# Substitutions at a nanobody–nitroreductase interface

A tryptophan was the only aromatic residue at the site studied on this nitroreductase from Pseudomonadota. It lay in a loop rich in glycine and proline, beside helices bearing both aliphatic and charged side chains. The binder was a 115-residue nanobody, numbered sequentially rather than by an antibody convention. All structures and outcomes came from a prediction model and may differ from real binding.

Target sequence: MGSGKMDEVRATDFAKDEFKALPDLVKEELEKHRRLYLSDPAAAHMWDPIAIGTPGGPVTCLLLHHKGRKSGEWRNTALQYYRFNGDILIVASRGGTEEPPVWSLNLEANPECRIQVGANGSEATARVITGEERKPYWDFISTEQPAQAEYQARCQREIPIIALDLPEGVTL

Starting nanobody: QVQLVESGGALVQPGGSLRLSCAASGFTVSDYAMRWYRQAPGKEREWVAGMSFYGGLTSYEDSVKGRFTISRDDARNTVYLQMNSLKPEDTAVYYCNVLIEGQYWGQGTQVTVSS

Structure prediction before any mutation:
């Protein structure tokens, strides 16, 4: 069973009594989705996170290819994404832990990345949404995925919203 | 080998009730999130309901919330969809679904709501 790239969602989002051994089960579910994205990206695009404790039904997910900041090796991570104001957005919540997800640290060190949205891929450049611009993005995201507001309430860090800028003329 | 077999679909009048069954083999239903989808003629398959592998968390598409209930019987390795207050727009083929190494679907069971 794969590991390594599955640190982005923390198991403490589940009720402890209902989800004994949850960290391993959550990691396994995320790894299964990541592998599906590699083998059948069209089938992986819509993914239902109820298996990891998030209600609301299937959500759109992308596969992010990011360069390890320590190793220099390419990694990939499947993530829910959002579309707002012409941007493709990912959220570095890691389930509300104080530690950011590894993929966000990798993008901070090297913002050049590649994404797959279903079967369609492109180079992209990561850009953090900051300042006064952030509020309407956060309001949209937290309405679309209420779990994000719960995650923000659990940590002191401001959870980054990251836009994935595509080359001119490219649409995903 | 993973198999899902739906049953219980029927012709019912508006306002009626049905219970669909999804008999699973090749895996244990309590180890995976289980889902119901439906597909009306000429439309794409759409998600209806889901249940976490612990069974404590359920989730429903807005148009069925309060009318449909997903449940399961671990001893029979079977998932159910109780459908109450049925409407003509609920007419569809209903599919059971699980994600293991890939997406697995049953053959579907036809529900028709018509006077």

Initially, the binder's CDR1 placed A33 against target A51, while R35 formed a salt bridge and a backbone hydrogen bond with target D48. In CDR2, F53 and Y54 covered target L25, S52 and L57 met target I50, and S59 hydrogen-bonded to the backbone of target G56. The binder's framework W47 rested on target G56, G57 and P58.

Each candidate was made from, and compared with, the best design so far, termed the reference. All substitutions were in the binder.

## D31->K, Y32->Q, G50->Y and L99->M

The calculation strongly disfavored these four substitutions. In the reference, D31 had no steady contact, Y32 grazed target K32, G50 grazed target I50, and L99 lay lightly against target L36 and W47. The candidate had no reliable pose. Tyrosine may have been too bulky for the glycine's place, but its effect was not isolated.

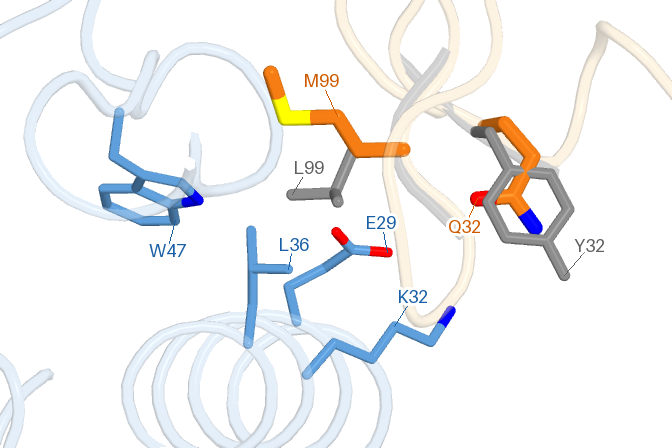
L99->M and Y32->Q overlaid on the earlier pose near target E29, K32, L36 and W47, with old side chains gray, new ones orange and target residues blue. Here and below, any dashes link polar atoms that lie close in one sampled model; the description keeps to bonds found in a majority of the models.

## D31->T, R35->L and Y54->W

This combination was predicted to be highly deleterious, and no dependable pose emerged. Leucine could not reproduce the salt bridge from R35 to target D48, and tryptophan enlarged a ring already lying against target L22 and L25. Either could have mattered, whereas D31 had no regular partner to lose.

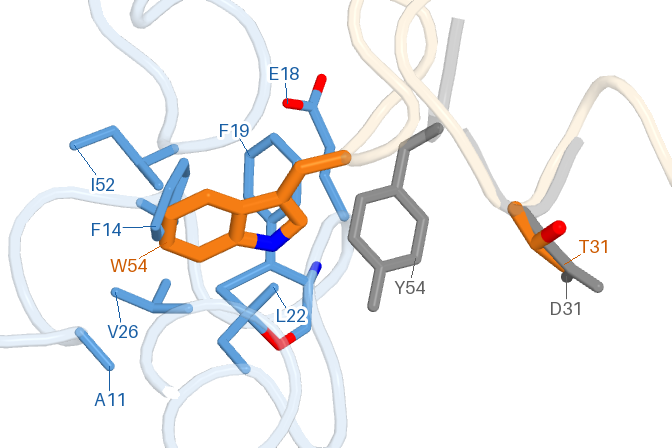
Y54->W and D31->T overlaid on the earlier pose near target F19, L22, V26 and I52.

## Y32->L, S59->L, E101->D and Q103->H

By the model, this candidate was far less likely to bind, and it could not be placed with confidence. Y32 and the CDR3 residues E101 and Q103 had only skimmed the target. S59, however, had packed on target P55 and hydrogen-bonded to target G56, making the loss of its hydroxyl a plausible, unproven cause.

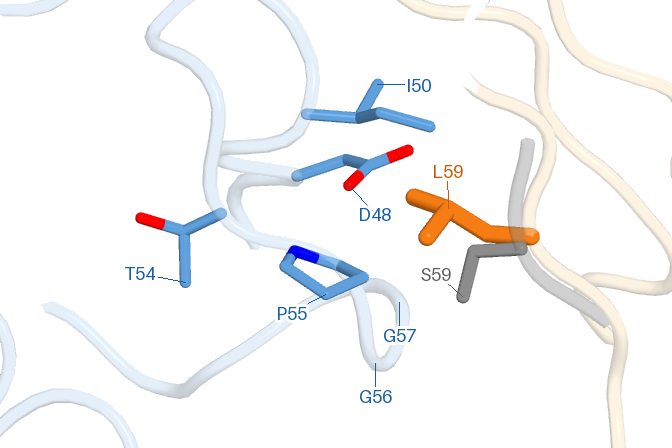
S59->L overlaid on the earlier pose near target I50, P55, G56 and G57.

## F53->H

F53->H was predicted to be neutral, so the reference stood. Histidine kept the phenylalanine's contact with target L25 and also reached target A51, while binder R35 lost its backbone hydrogen bond to target D48. The position apparently tolerated a smaller, more polar ring.

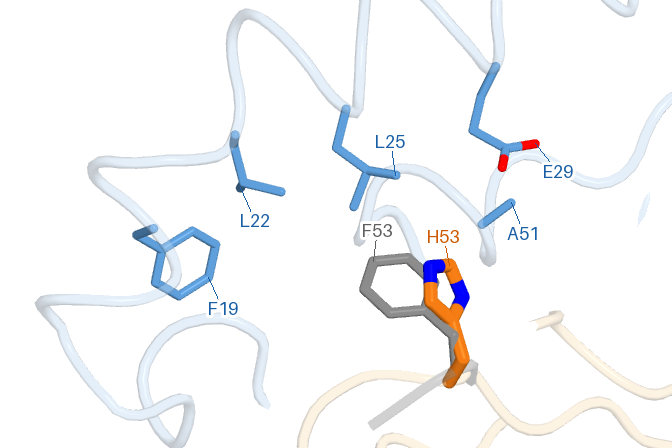
F53->H among target L22, L25, E29 and A51.

## G55->R

On its own, G55->R was predicted to be very harmful. The CDR2 glycine had made no consistent contact and the arginine variant had no trustworthy pose, so contacts did not explain the result.

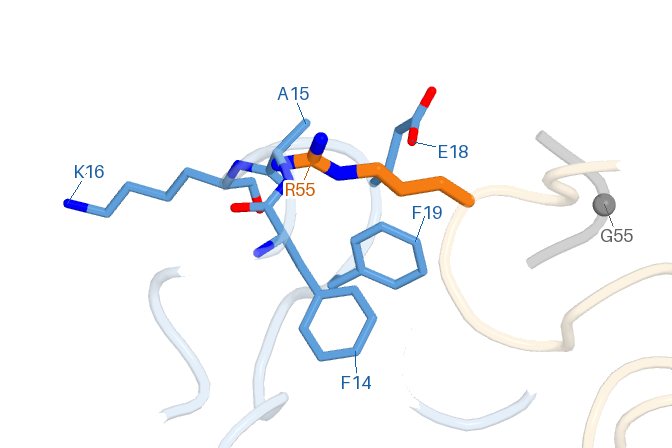
G55->R overlaid on the earlier pose near target F14, K16, E18 and F19.

## Y32->N, Y54->I and L57->V

The calculation strongly favored this trio, which became the reference. N32 brushed target K32, as the tyrosine had. I54 retained target L25 but gave up L22, and V57 added target P55 to the leucine's contacts with I50 and G53. Elsewhere, binder F53 gained packing on target E29 and binder L99 on target L36, although R35 lost its backbone hydrogen bond.

Compact, branched side chains may have let CDR2 settle more closely on this hydrophobic surface, but no single substitution could be credited.

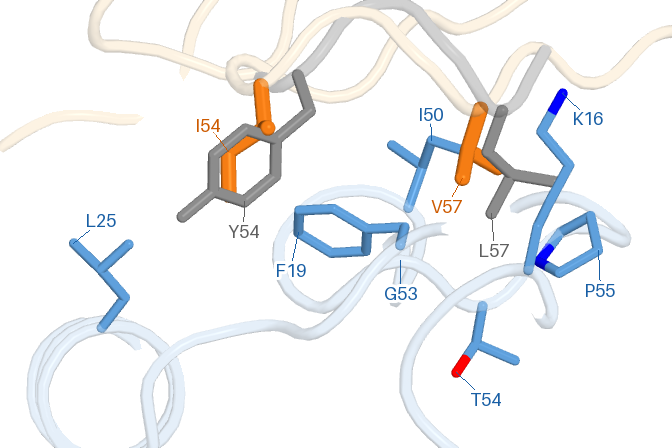
L57->V and Y54->I with target L25, I50, G53 and P55.

## V57->M

Methionine at position 57 made the nanobody less likely to bind, by the model. It touched the same target residues as valine, I50, G53 and P55, and binder R35 even regained its backbone hydrogen bond to target D48. The contacts thus offered no explanation, though a flexible chain may have cost more to hold in place.

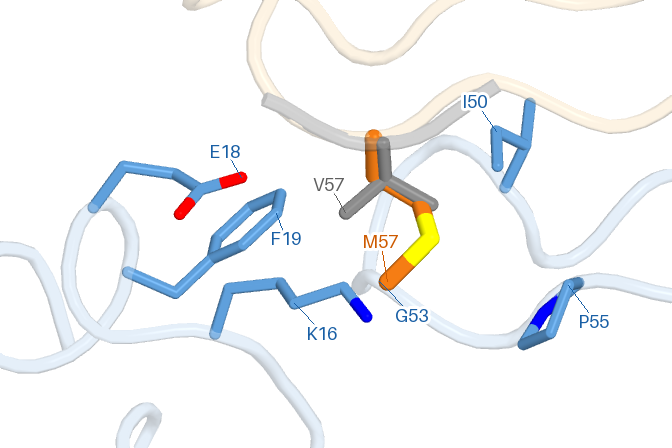
V57->M against target I50, G53 and P55.

## V57->D

V57->D was predicted to be severely deleterious, leaving no credible pose. Valine had covered a nonpolar patch formed by target I50, G53 and P55, where a carboxylate would probably shed water without finding a compensating partner.

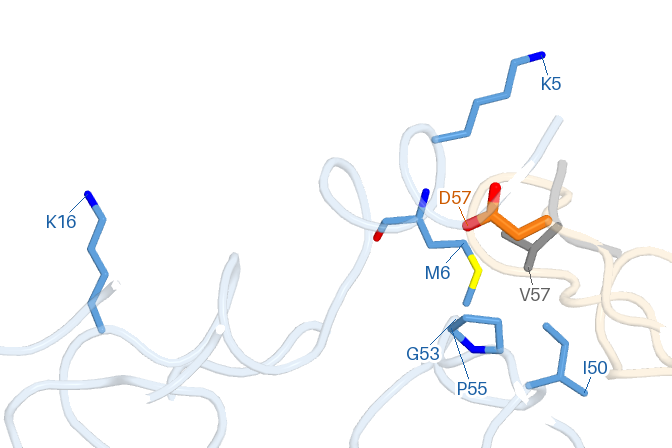
V57->D near target I50, G53 and P55.

## R35->G, S52->L and I100->R

Together these substitutions were heavily disfavored by the calculation, and the pose became uncertain. Glycine removed the salt bridge to target D48, leucine added bulk where S52 had fitted against target I50, and arginine put a positive charge where I100 had grazed target K32. All were plausible liabilities, and both candidates lacking R35 had now fared poorly.

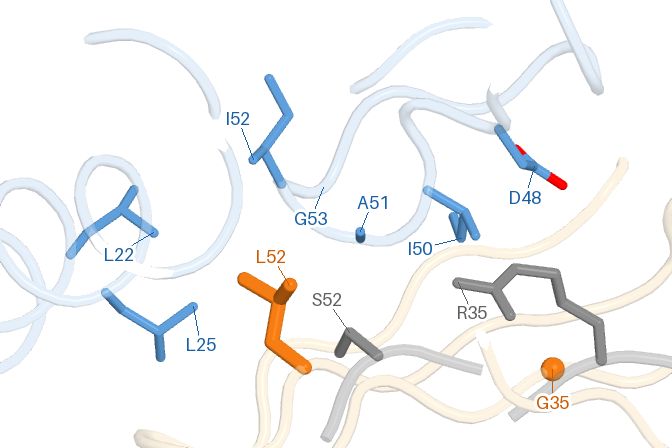
S52->L and R35->G near target D48, I50, A51 and I52.

## F53->H, G55->R, I100->L and G102->R

This set was predicted to be beneficial and was carried forward as the reference. H53 gave up the phenylalanine's packing on target L25 but hydrogen-bonded to target E29. R55, replacing a glycine with no partner, packed on target E18 and L22 and formed a salt bridge with E18. Binder S52 gained a hydrogen bond to the backbone of target I50. In CDR3, L100 and R102 remained marginal to target K32 and L36, respectively.

In the starting design, F53->H alone had been predicted to be neutral and G55->R very harmful. Their value therefore seemed to depend on context, perhaps on the neighboring I54 and V57, although the CDR3 substitutions could also have contributed.

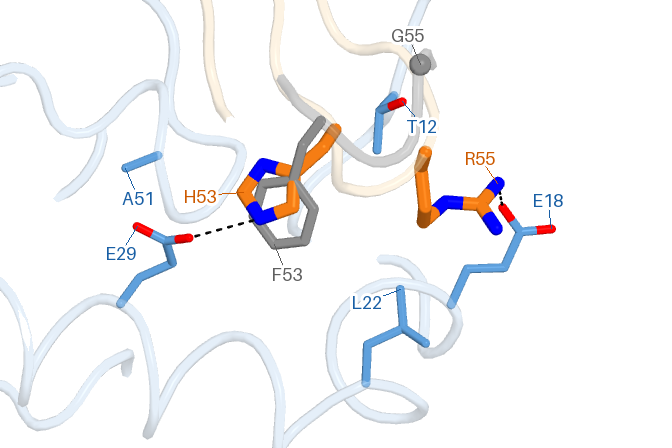
G55->R and F53->H with target E18, L22 and E29, the old binder overlaid on the new pose.

## I54->Y, S59->L and L99->G

The model rated this candidate much less likely to bind and found no convincing pose. Tyrosine restored bulk where I54 had packed on target L25 and I52, and leucine again removed the S59 hydroxyl. Glycine deleted the L99 side chain, which had lain on target K32 and L36. Their separate costs could not be resolved.

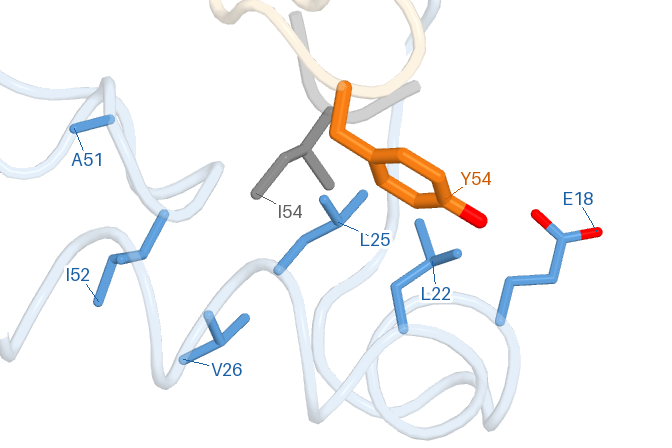
I54->Y overlaid on the earlier pose near target L22, L25, V26 and I52.

## G50->M, R55->N, G56->K and L99->Y

Great harm was predicted from these four substitutions, again without a reliable pose. Asparagine could not keep the R55 salt bridge to target E18. Long side chains replaced glycines that had skimmed target I50 and E8, and a larger ring replaced L99 beside target K32 and L36. Crowding and the lost charge pair may both have contributed.

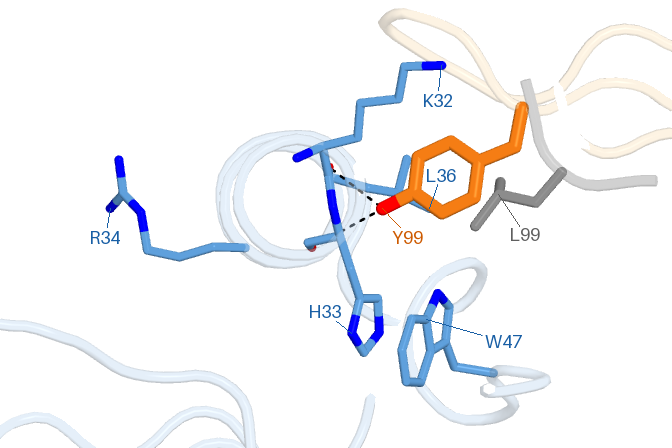
L99->Y near target K32, H33, L36 and W47.

## A33->P, G50->D and H53->T

The calculation disfavored this combination by a wide margin, and the pose shifted. P33 kept the alanine's contact with target A51 but lost I50, and T53 lacked the histidine's hydrogen bond to target E29. D50 packed on target D48 and I50, bringing two negative charges together, probably at a cost. Binder V57 also left target G53, and a regained salt bridge between R35 and target D48 did not compensate.

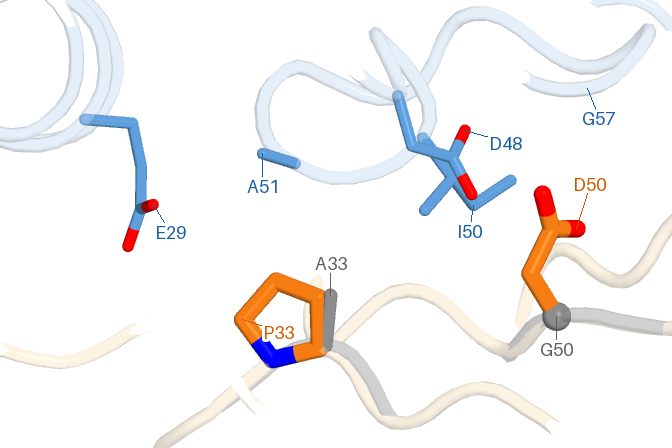
A33->P and G50->D near target D48, I50 and A51, the old binder overlaid on the new pose.

## S59->N

S59->N alone was predicted to be strongly deleterious. Asparagine packed on target P55 and G56 but lost the serine's backbone hydrogen bond to G56. Binder W47 left target G56 and hydrogen-bonded to target D48, while binder I54 reached target V26. The loop apparently needed the short reach of a hydroxyl, rather than polarity in general.

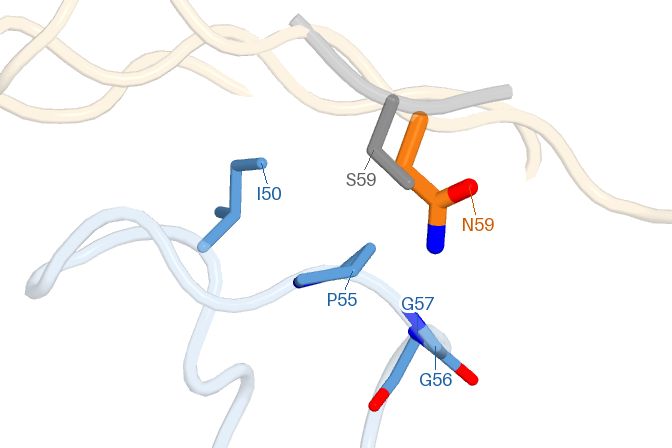
S59->N beside target P55, G56 and G57.

## G50->T, S59->G, L99->V and E101->D

With these substitutions, binding was far less likely by the model, and the nanobody moved. New hydrogen bonds joined T50 to target D48, the D101 backbone to target S39, and S52 to the backbone of target A51. However, G59 lost the serine's hold on target P55 and G56, and V99 kept target L36 but lost K32. Binder A33, R35 and W47 also lost packing. The new bonds seemingly could not repay the disturbance to the established interface.

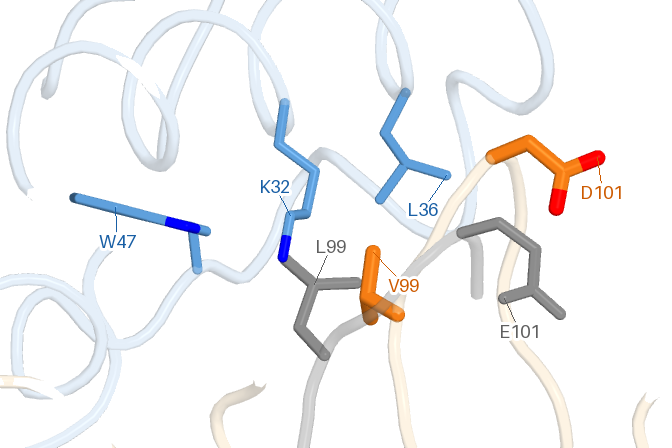
L99->V and E101->D near target K32, L36 and W47.

## Q103->Y

Q103->Y was predicted to be helpful, and this candidate became the reference. The CDR3 glutamine had only brushed target A43 and M46, whereas tyrosine packed on target L36 and A43 and hydrogen-bonded to the backbone of M46. Binder R35 also gained packing on target I50, and binder I54 on target V26. A nonpolar ring with a polar tip appeared to suit this edge of the site.

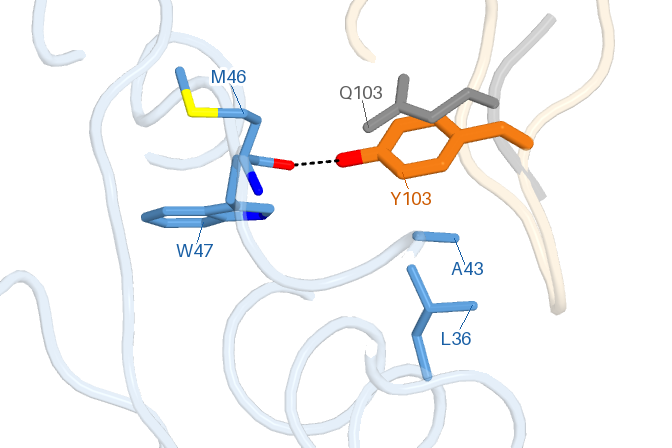
Q103->Y with target L36, A43, M46 and W47.

## L99->N

The calculation strongly disfavored L99->N. Asparagine preserved the binder's backbone hydrogen bond to target K32 but lost the leucine's packing on K32 and L36. New polar links from binder R35 and W47 to target D48 did not offset this. As the two side chains are similar in size, the loss of hydrophobic contact was the likely cause.

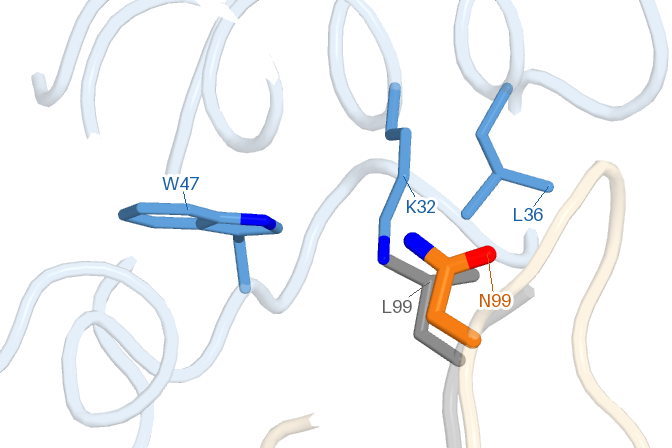
L99->N beside target K32, L36 and W47.

## The final design

The best design was the reference established by Q103->Y, which also carried Y32->N, F53->H, Y54->I, G55->R, L57->V, I100->L and G102->R. It had a confidently modelled interface and was predicted to be far more likely to bind than the starting nanobody.

Final sequence: QVQLVESGGALVQPGGSLRLSCAASGFTVSDNAMRWYRQAPGKEREWVAGMSHIRGVTSYEDSVKGRFTISRDDARNTVYLQMNSLKPEDTAVYYCNVLLERYYWGQGTQVTVSS

In this complex, binder N32 hydrogen-bonded to target K32. Binder R55 paired with target D7 and D13 instead of E18 and packed on target V9 and L22, so its exact acidic partner was uncertain.

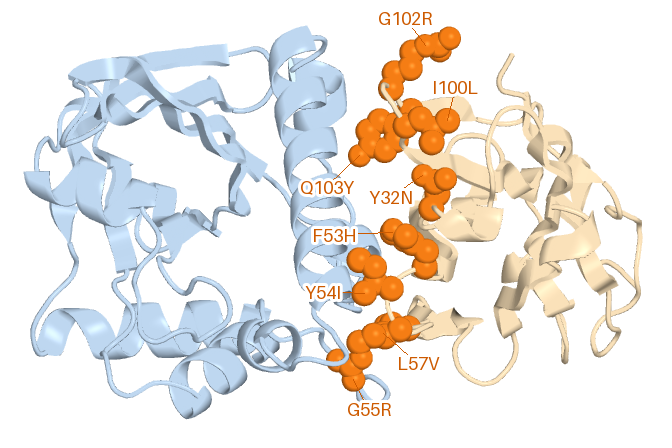
The final complex, with the target pale blue, the binder pale orange and side chains differing from the start as orange spheres.

## What the predictions favored at this site

Along the target loop from D48 to P58, the predictions favored a close fit: small binder residues A33, G50 and S52 near target I50, compact V57 on target I50, G53 and P55, and S59 bonded to the backbone of target G56. Binder R35 beside target D48 and the framework tryptophan on target G56 to P58 completed this surface.

Against the helices, they favored hydrophobic L99 on target K32 and L36, and Y103 between target L36, A43 and M46. Aliphatic I54 on target L25 and V26, the hydrogen-bonding H53 at target E29, and positive R55 near the target's N-terminal acids were favored only as parts of combinations.

The predictions argued against a long or acidic side chain at binder position 57, any tested replacement of S59, and a polar residue at 99. Candidates that enlarged G50, removed R35 or returned an aromatic ring to position 54 were also disfavored, though always with other substitutions present. Extra polar contacts did not rescue candidates that had lost the packing or hydrogen bonding of the core positions.